# Mutating a nanobody against a pentatricopeptide repeat protein

The target was pentatricopeptide repeat-containing protein At5g27270-like isoform X1 from Actinidia eriantha.

Target sequence: MLQAGKLRDAANIYECMLSSGVLPSFQTYSIVISVYGQGRNLNKAVEIFNMARSTGVSLDEKAYSNLICCYGKDGKGHEASHMFGKMQEEGMKPGKVSYNIMLNVYATAGLYGEATELFLSHGER

Starting nanobody, numbered sequentially along the chain: EVQLVESGGGLVQAGGSLRLSCVASGIILSKSSMAWYRQPPGNERDWVATIFRDRISYADSVKGRFTVSRDNAKNTLYLQMNSLEPEDTATYYCWDEIKFIWGQGTLVTVSS

Folding the sequences together gives this model.
């Protein structure tokens, strides 16, 4: 309920910035991606992610983790793993939080064997 | 050091077939969840198929035309592509969904 109002406000601000010719900061992109992801609008979250990358804005691990989580909530575990790979290609070293998000993504998608193997490969970190 | 090396790409006419290979070193493919992705020109990588243990899943766009298999003795992942269409033109990558390692890719061009 509070989150629905937050989603509408964030989306309105973002659209207003674009229509006014103002380029969003990486923080703005990260917040808007998270808001659309929490609202279960994966398509819009991905669109904004691609826009940020096309404008040369460097996204942080938090933005990638939010998008990974969004893919997981949509049952797209394979695509979530791909997004994890993109984070690495950007030169980031995923931390414990990012690995735990992937574990949860696999488990929630019913990919329990994959979650087990991921845990065994990285659980000692 | 972990490496994934794809091969078998090339030019093929529509309706044709091609078999891609992904040879792994530094990891044991049978213990991992292995996927094929493809990147059409000017687009993002799209999931194609995944094999984990005895479970294989395919993207809707390739079901019935593509078959994933694994040769554990050769530590090699395969993608058999049949009934190829021009929209299948892409660079094909193997991907380790546990270790998060990409191969270098192999180009497949399907001409009409």
């Amino acid at each position: 309920m509070l989150q629905a109002g937050k989603l509408r406000d964030a989306a309105n601000i973002y659209e207003c910035m674009l229509s006014s010719g103002v380029l969003p900061s990486f923080q703005t992109y990260s917040i808007v991606i998270s808001v659309y992801g929490q609202g279960r609008n994966l398509n819009k979250a991905v669109e904004i992610f691609n826009m940020a990358r096309s404008t040369g804005v460097s996204l942080d691990e938090k933005a990638y983790s939010n998008l990974i989580c969004c893919y997981g909530k949509d049952g797209k575990g394979h695509e979530a793993s791909h997004m994890f790979g993109k984070m690495q290609e950007e030169g980031m070293k995923p931390g414990k939080v990012s690995y735990n998000i992937m574990l949860n993504v696999y488990a929630t998608a019913g990919l329990y064997g994959e979650a087990t193997e991921l845990f065994l490969s990285h659980g000692e970190r | 050091e972990v490496q994934l090396v794809e091969s078998g790409g090339g030019l093929v006419q529509a309706g044709g077939s091609l078999r891609l290979s992904c040879v792994a070193s530094g990891i044991i493919l049978s213990k991992s969840s292995m996927a094929w992705y493809r990147q059409p020109p000017g687009n993002e990588r799209d999931w194609v198929a995944t094999i984990f243990r005895d479970r294989i899943s395919y993207a809707d766009s390739v079901k019935g035309r593509f078959t994933v298999s694994r040769d554990n003795a050769k530590n090699t992942l395969y993608l058999q592509m049949n009934s190829l269409e021009p929209e299948d033109t892409a660079t094909y990558y193997c991907w380790d969904e546990i270790k998060f390692i990409w191969g270098q890719g192999t180009l497949v061009t399907v001409s009409s």

Every structure and outcome here was computed from models of the complex, and none was measured.

## 1. S33G

S33G, in CDR1, was far inferior by the score to the starting design, which remained the incumbent. The serine had only grazed target E114, yet with glycine the nanobody could not be placed reliably. So marginal a contact hardly explains the loss; glycine may have made the backbone too flexible.

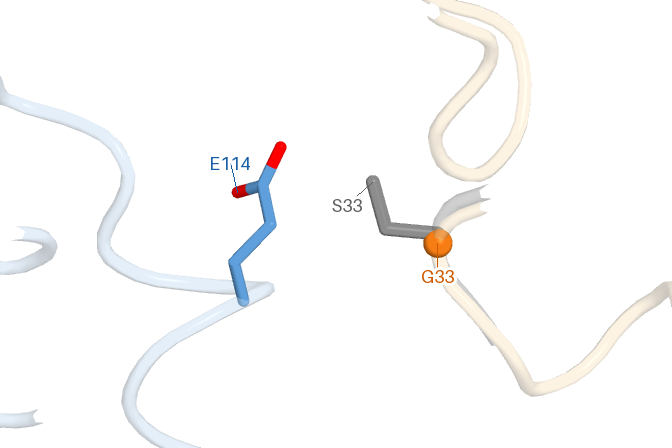
S33G laid onto the earlier pose near target E114, with the old side chain gray, the new residue orange and the target blue. Dashes in these pictures mark polar contacts in a single prediction; some don't hold up in repeat predictions, and the text doesn't count them.

## 2. F100Y

With F100Y, in CDR3, the modelled interface deteriorated sharply. The phenylalanine had rested against target S81, F84 and L118, whereas the mutant had no dependable binding mode. Tyrosine adds only a hydroxyl, which suggests that this largely apolar patch lacked either room or a hydrogen-bond partner for it.

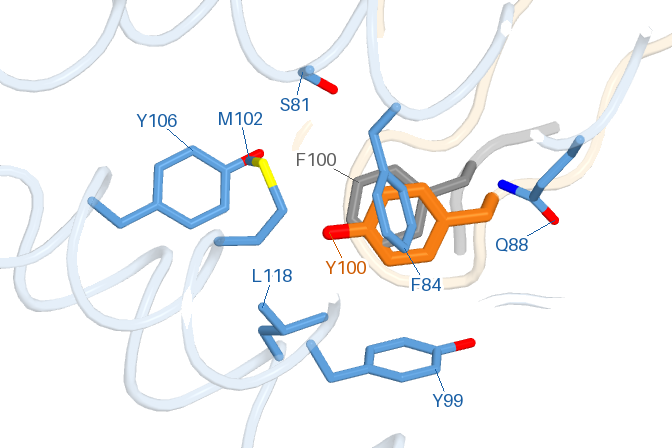
F100Y among target S81, F84, Y99, M102, Y106 and L118.

## 3. R55Y

The CDR2 mutation R55Y was inferior by the score. Arginine had formed a salt bridge with target E114, and the tyrosine mutant's position on the target was uncertain. A neutral ring cannot supply that charge pairing, which probably accounted for the decline.

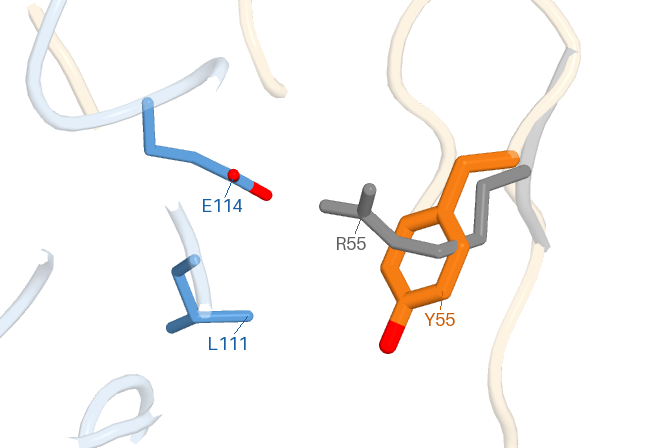
R55Y beside target L111 and E114.

## 4. F52K

F52K, also in CDR2, caused a large deterioration of the modelled interface. The ring had lain across target G113, E114 and E117, and no reliable arrangement emerged with lysine. Although two glutamates might seem to invite a positive charge, a flat face against the helix at G113 apparently mattered more.

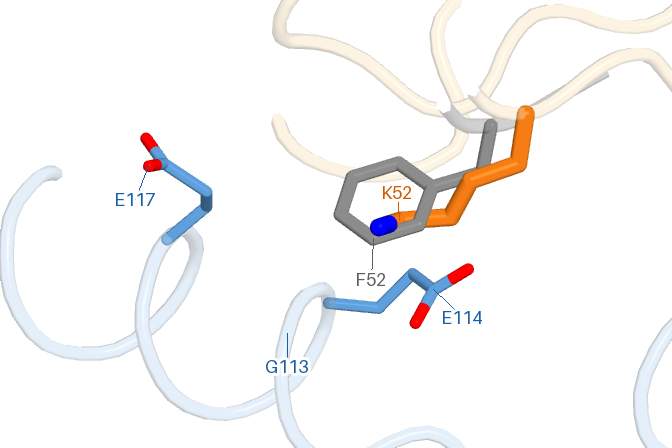
F52K against target G113, E114 and E117.

## 5. F52I

F52I was inferior to the incumbent by the score. The packing over target G113, E114 and E117 again gave way to an uncertain placement. Isoleucine cost less than lysine, so hydrophobicity may have helped, but a branched side chain seemed a poor substitute for a planar one.

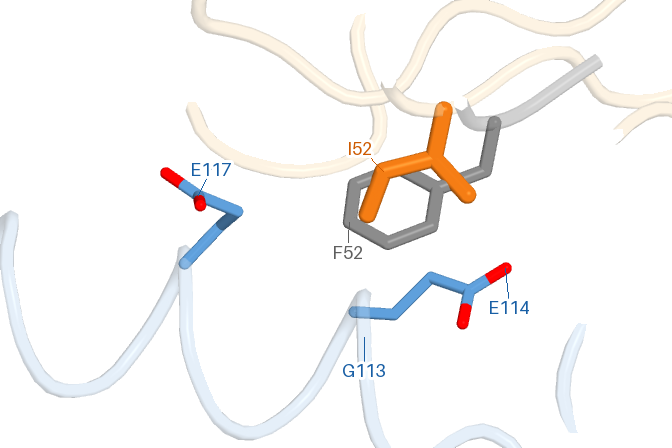
F52I alongside target G113, E114 and E117.

## 6. E97N

With E97N, in CDR3, the modelled interface improved, and this mutant became the incumbent. Glutamate had hydrogen-bonded to target H78 and leaned on H78 and S81. Asparagine bonded to S81 instead, while its backbone kept the bond to target Y106.

Elsewhere, binder S33 gained packing and a hydrogen bond with target E114. Binder T50 lost its bond to target H78, and binder W95 and F100 lost contact with target H82 and S81, respectively. The shorter, neutral amide may have suited the S81 site better, though the gain cannot be traced to a single contact.

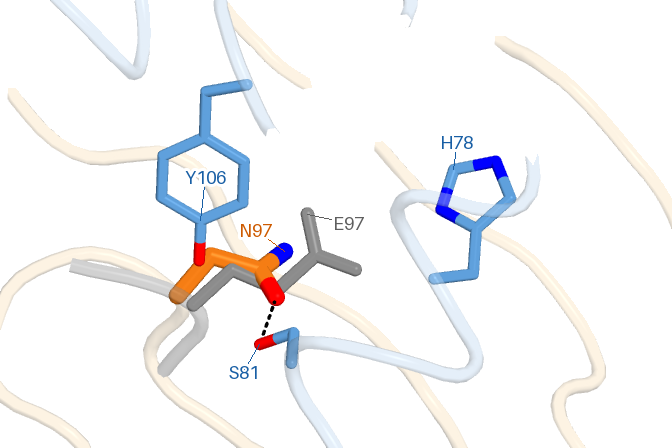
E97N with target H78, S81 and Y106.

## 7. F52W

F52W, made on the E97N background, proved inferior by the score. Phenylalanine had covered target G113, E114 and E117, but tryptophan yielded no trustworthy complex. Together with the lysine and isoleucine mutants, this suggested that the site favored a ring, and a compact one.

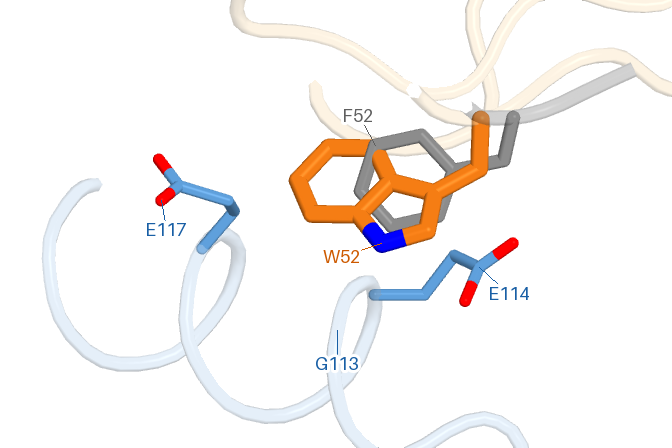
F52W next to target G113, E114 and E117.

## 8. S57D

The CDR2 mutation S57D was superior by the score and was carried forward with E97N. Serine had just brushed target H78, and aspartate made no persistent contact with the target, so the contacts do not explain the gain. Longer-range electrostatics or an effect on the loop's conformation are possibilities.

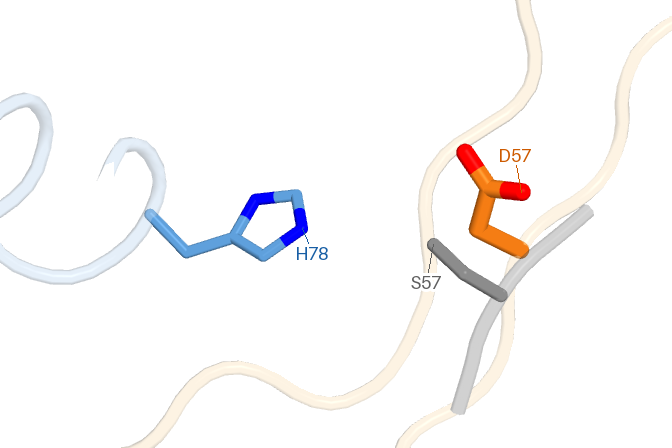
S57D shown with target H78.

## 9. F100A

F100A was far inferior to the new incumbent by the score. By this stage the phenylalanine nestled among target F84, Y99, M102, Y106 and L118, with its backbone hydrogen-bonded to target Q88. The alanine mutant could not be positioned with confidence. A methyl group would leave that hydrophobic pocket mostly empty, presumably removing a principal anchor.

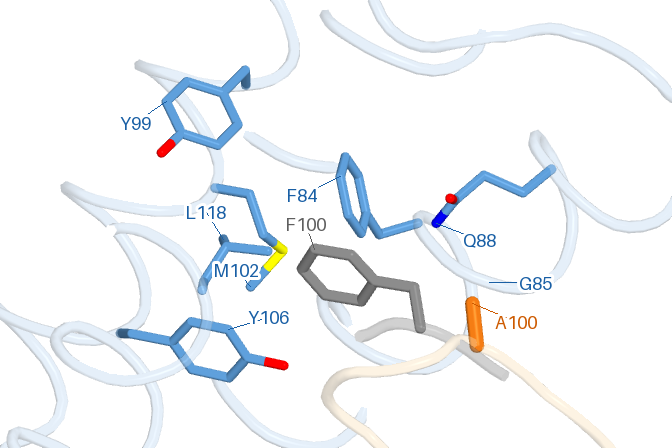
F100A amid target F84, Q88, Y99, M102, Y106 and L118.

## 10. F100H

The modelled interface deteriorated greatly with F100H. Histidine touched target F84, G85 and Q88 and hydrogen-bonded to Q88, but lacked phenylalanine's contacts with Y99, M102, Y106 and L118. Binder D57 and W102 gained bonds to target H78 and E89, respectively, while binder W47 lost one to H78. The added polar contacts apparently could not compensate for a smaller, more polar ring that left the pocket underfilled.

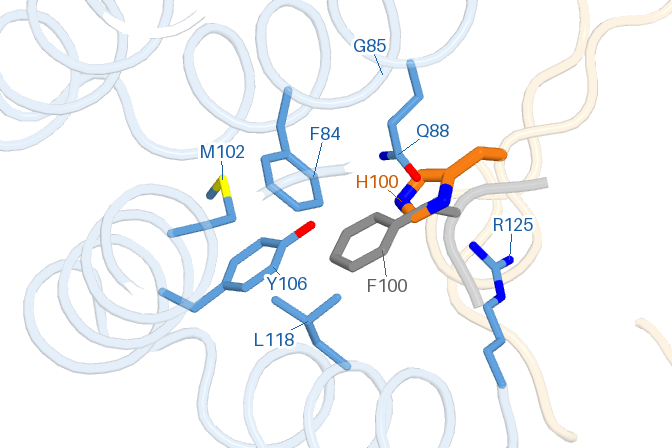
F100H with target F84, G85, Q88, M102, Y106 and L118.

## 11. F100W

F100W was inferior by the score. Tryptophan kept contact with target F84, Y99 and L118 and lay against Q88, but lost M102, Y106 and the backbone bond to Q88. Binder W47 also lost its bond to target H78, and gains elsewhere, including a salt bridge from binder E44 to target R53, did not make up the difference. This was the least damaging replacement at the position, probably because the indole stayed largely hydrophobic while fitting less well.

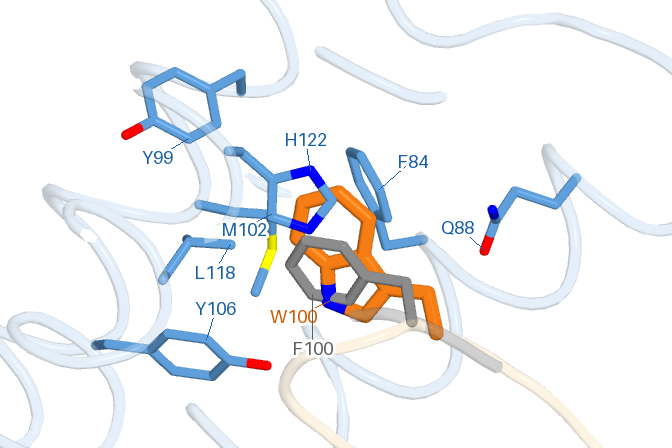
F100W surrounded by target F84, Q88, Y99, M102, Y106 and L118.

## 12. I98L

I98L, in CDR3, was about level with the incumbent by the score and was not retained. Leucine lay against target E114 and E117 just as isoleucine had. Binder N97 gained a hydrogen bond to target Y106, while binder W47, W95 and W102 lost contacts with target H78, G85 and E89, respectively. Either isomer seemed able to supply the aliphatic bulk here.

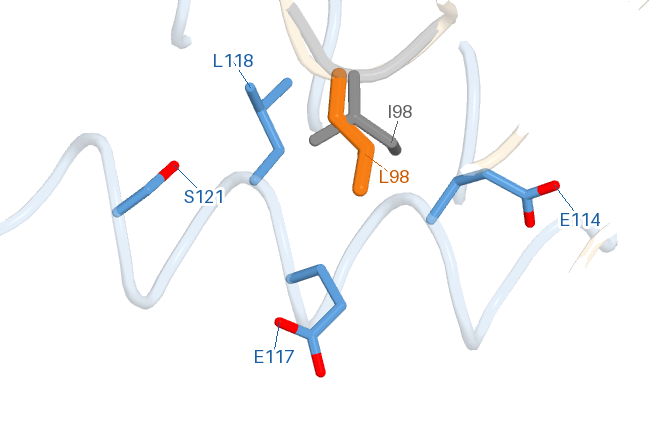
I98L near target E114, E117, L118 and S121.

## 13. R55L

With R55L, the modelled interface deteriorated severely. The salt bridge to target E114 disappeared, and leucine found no lasting contact in its place. As with tyrosine, the likely cost was leaving the target's carboxylate without this charged partner.

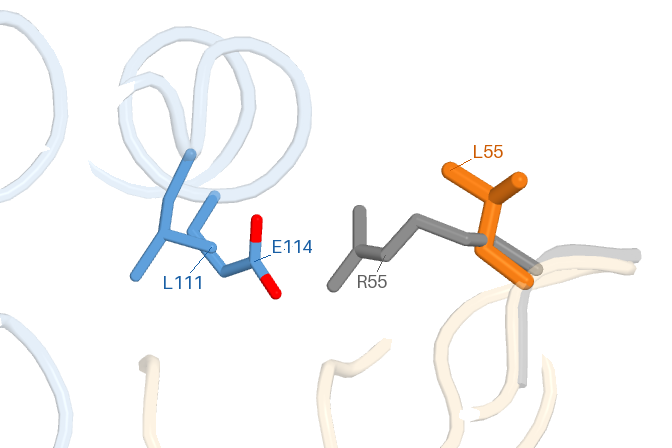
R55L with target L111 and E114.

## 14. R55K

R55K was far inferior by the score. Lysine preserved the charge but not the bridge to target E114, and it held no other steady contact, although binder F52 gained packing against target E117. Charge alone therefore seemed insufficient. All three replacements were consistent with a need for arginine's reach and its broad, hydrogen-bonding guanidinium group.

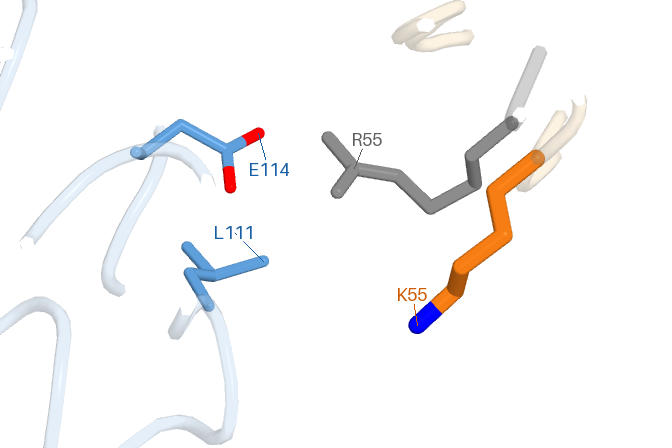
R55K alongside target L111 and E114.

## 15. T50Y

The modelled interface deteriorated with T50Y, in CDR2. Threonine had only skimmed target H78 and E114, whereas tyrosine pressed against both and hydrogen-bonded to E114. Binder W47 lost its bond to target H78. The contacts give no clear explanation, but the large ring may have crowded its neighbors.

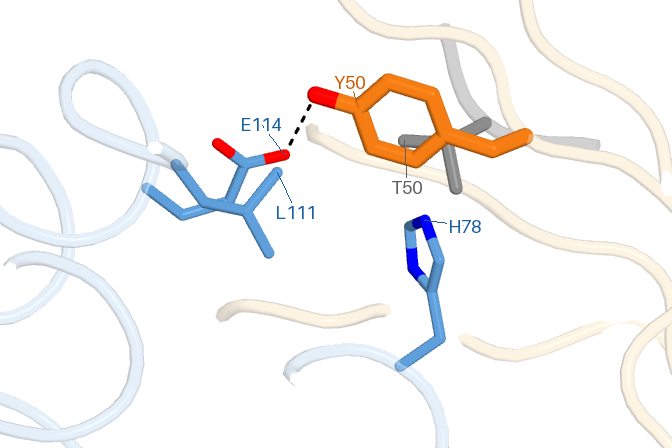
T50Y among target H78, L111 and E114.

## 16. W95Y

W95Y, in CDR3, was superior by the score and became the incumbent. Tryptophan had rested on target S81 and G85. Tyrosine kept that packing and added hydrogen bonds to both the side chain and the backbone of S81. Binder K99 gained a backbone bond to target Q88, while binder W47 lost its bond to target H78. The hydroxyl plausibly helped because it found polar partners without sacrificing the ring's contact with the helix.

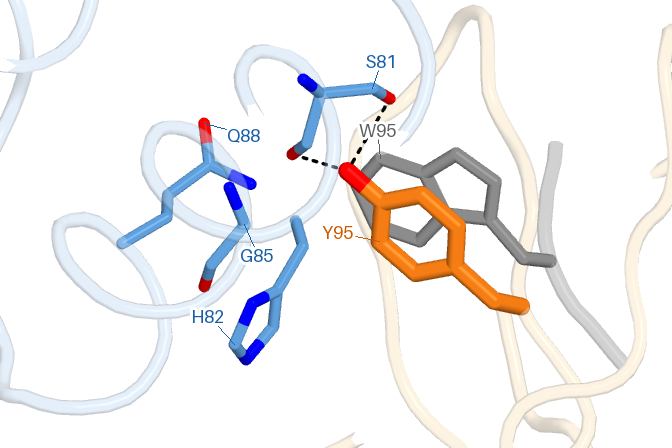
W95Y beside target S81, H82, G85 and Q88.

## The final design and what the target favors

The best design was E97N+S57D+W95Y, which was far superior to the start by the score and had a confidently predicted interface.

Final sequence: EVQLVESGGGLVQAGGSLRLSCVASGIILSKSSMAWYRQPPGNERDWVATIFRDRIDYADSVKGRFTVSRDNAKNTLYLQMNSLEPEDTATYYCYDNIKFIWGQGTLVTVSS

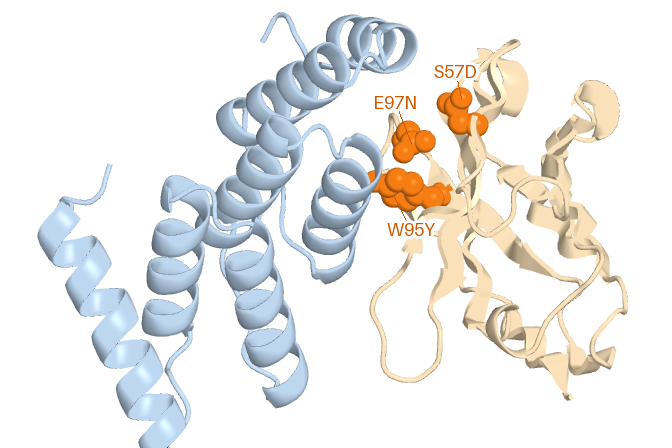
The whole final complex, with the target pale blue, the binder pale orange and the side chains from E97N+S57D+W95Y as orange spheres.

The predictions favored three binder anchors: F100 in the hydrophobic pocket around target F84 and L118, F52 over target G113, and R55 paired with target E114. Near target S81 they preferred neutral hydrogen-bonding side chains, binder Y95 and N97. Binder position 98 accepted isoleucine or leucine, and aspartate was preferred to serine at 57 for reasons that remained unclear.

The final model also had salt bridges from binder E44, R45 and R53 to target K86, E89 and E117, respectively. Framework aromatics Y37, W47 and W102 lined the target helix running through H78 and H82. None of these binder residues was tested by mutation.

The predictions argued against changing the size or polarity of either anchoring phenylalanine, replacing binder R55 even with lysine, or putting glycine at binder position 33 or tyrosine at 50. Overall, they favored preserving the anchors and refining the polar contacts beside them.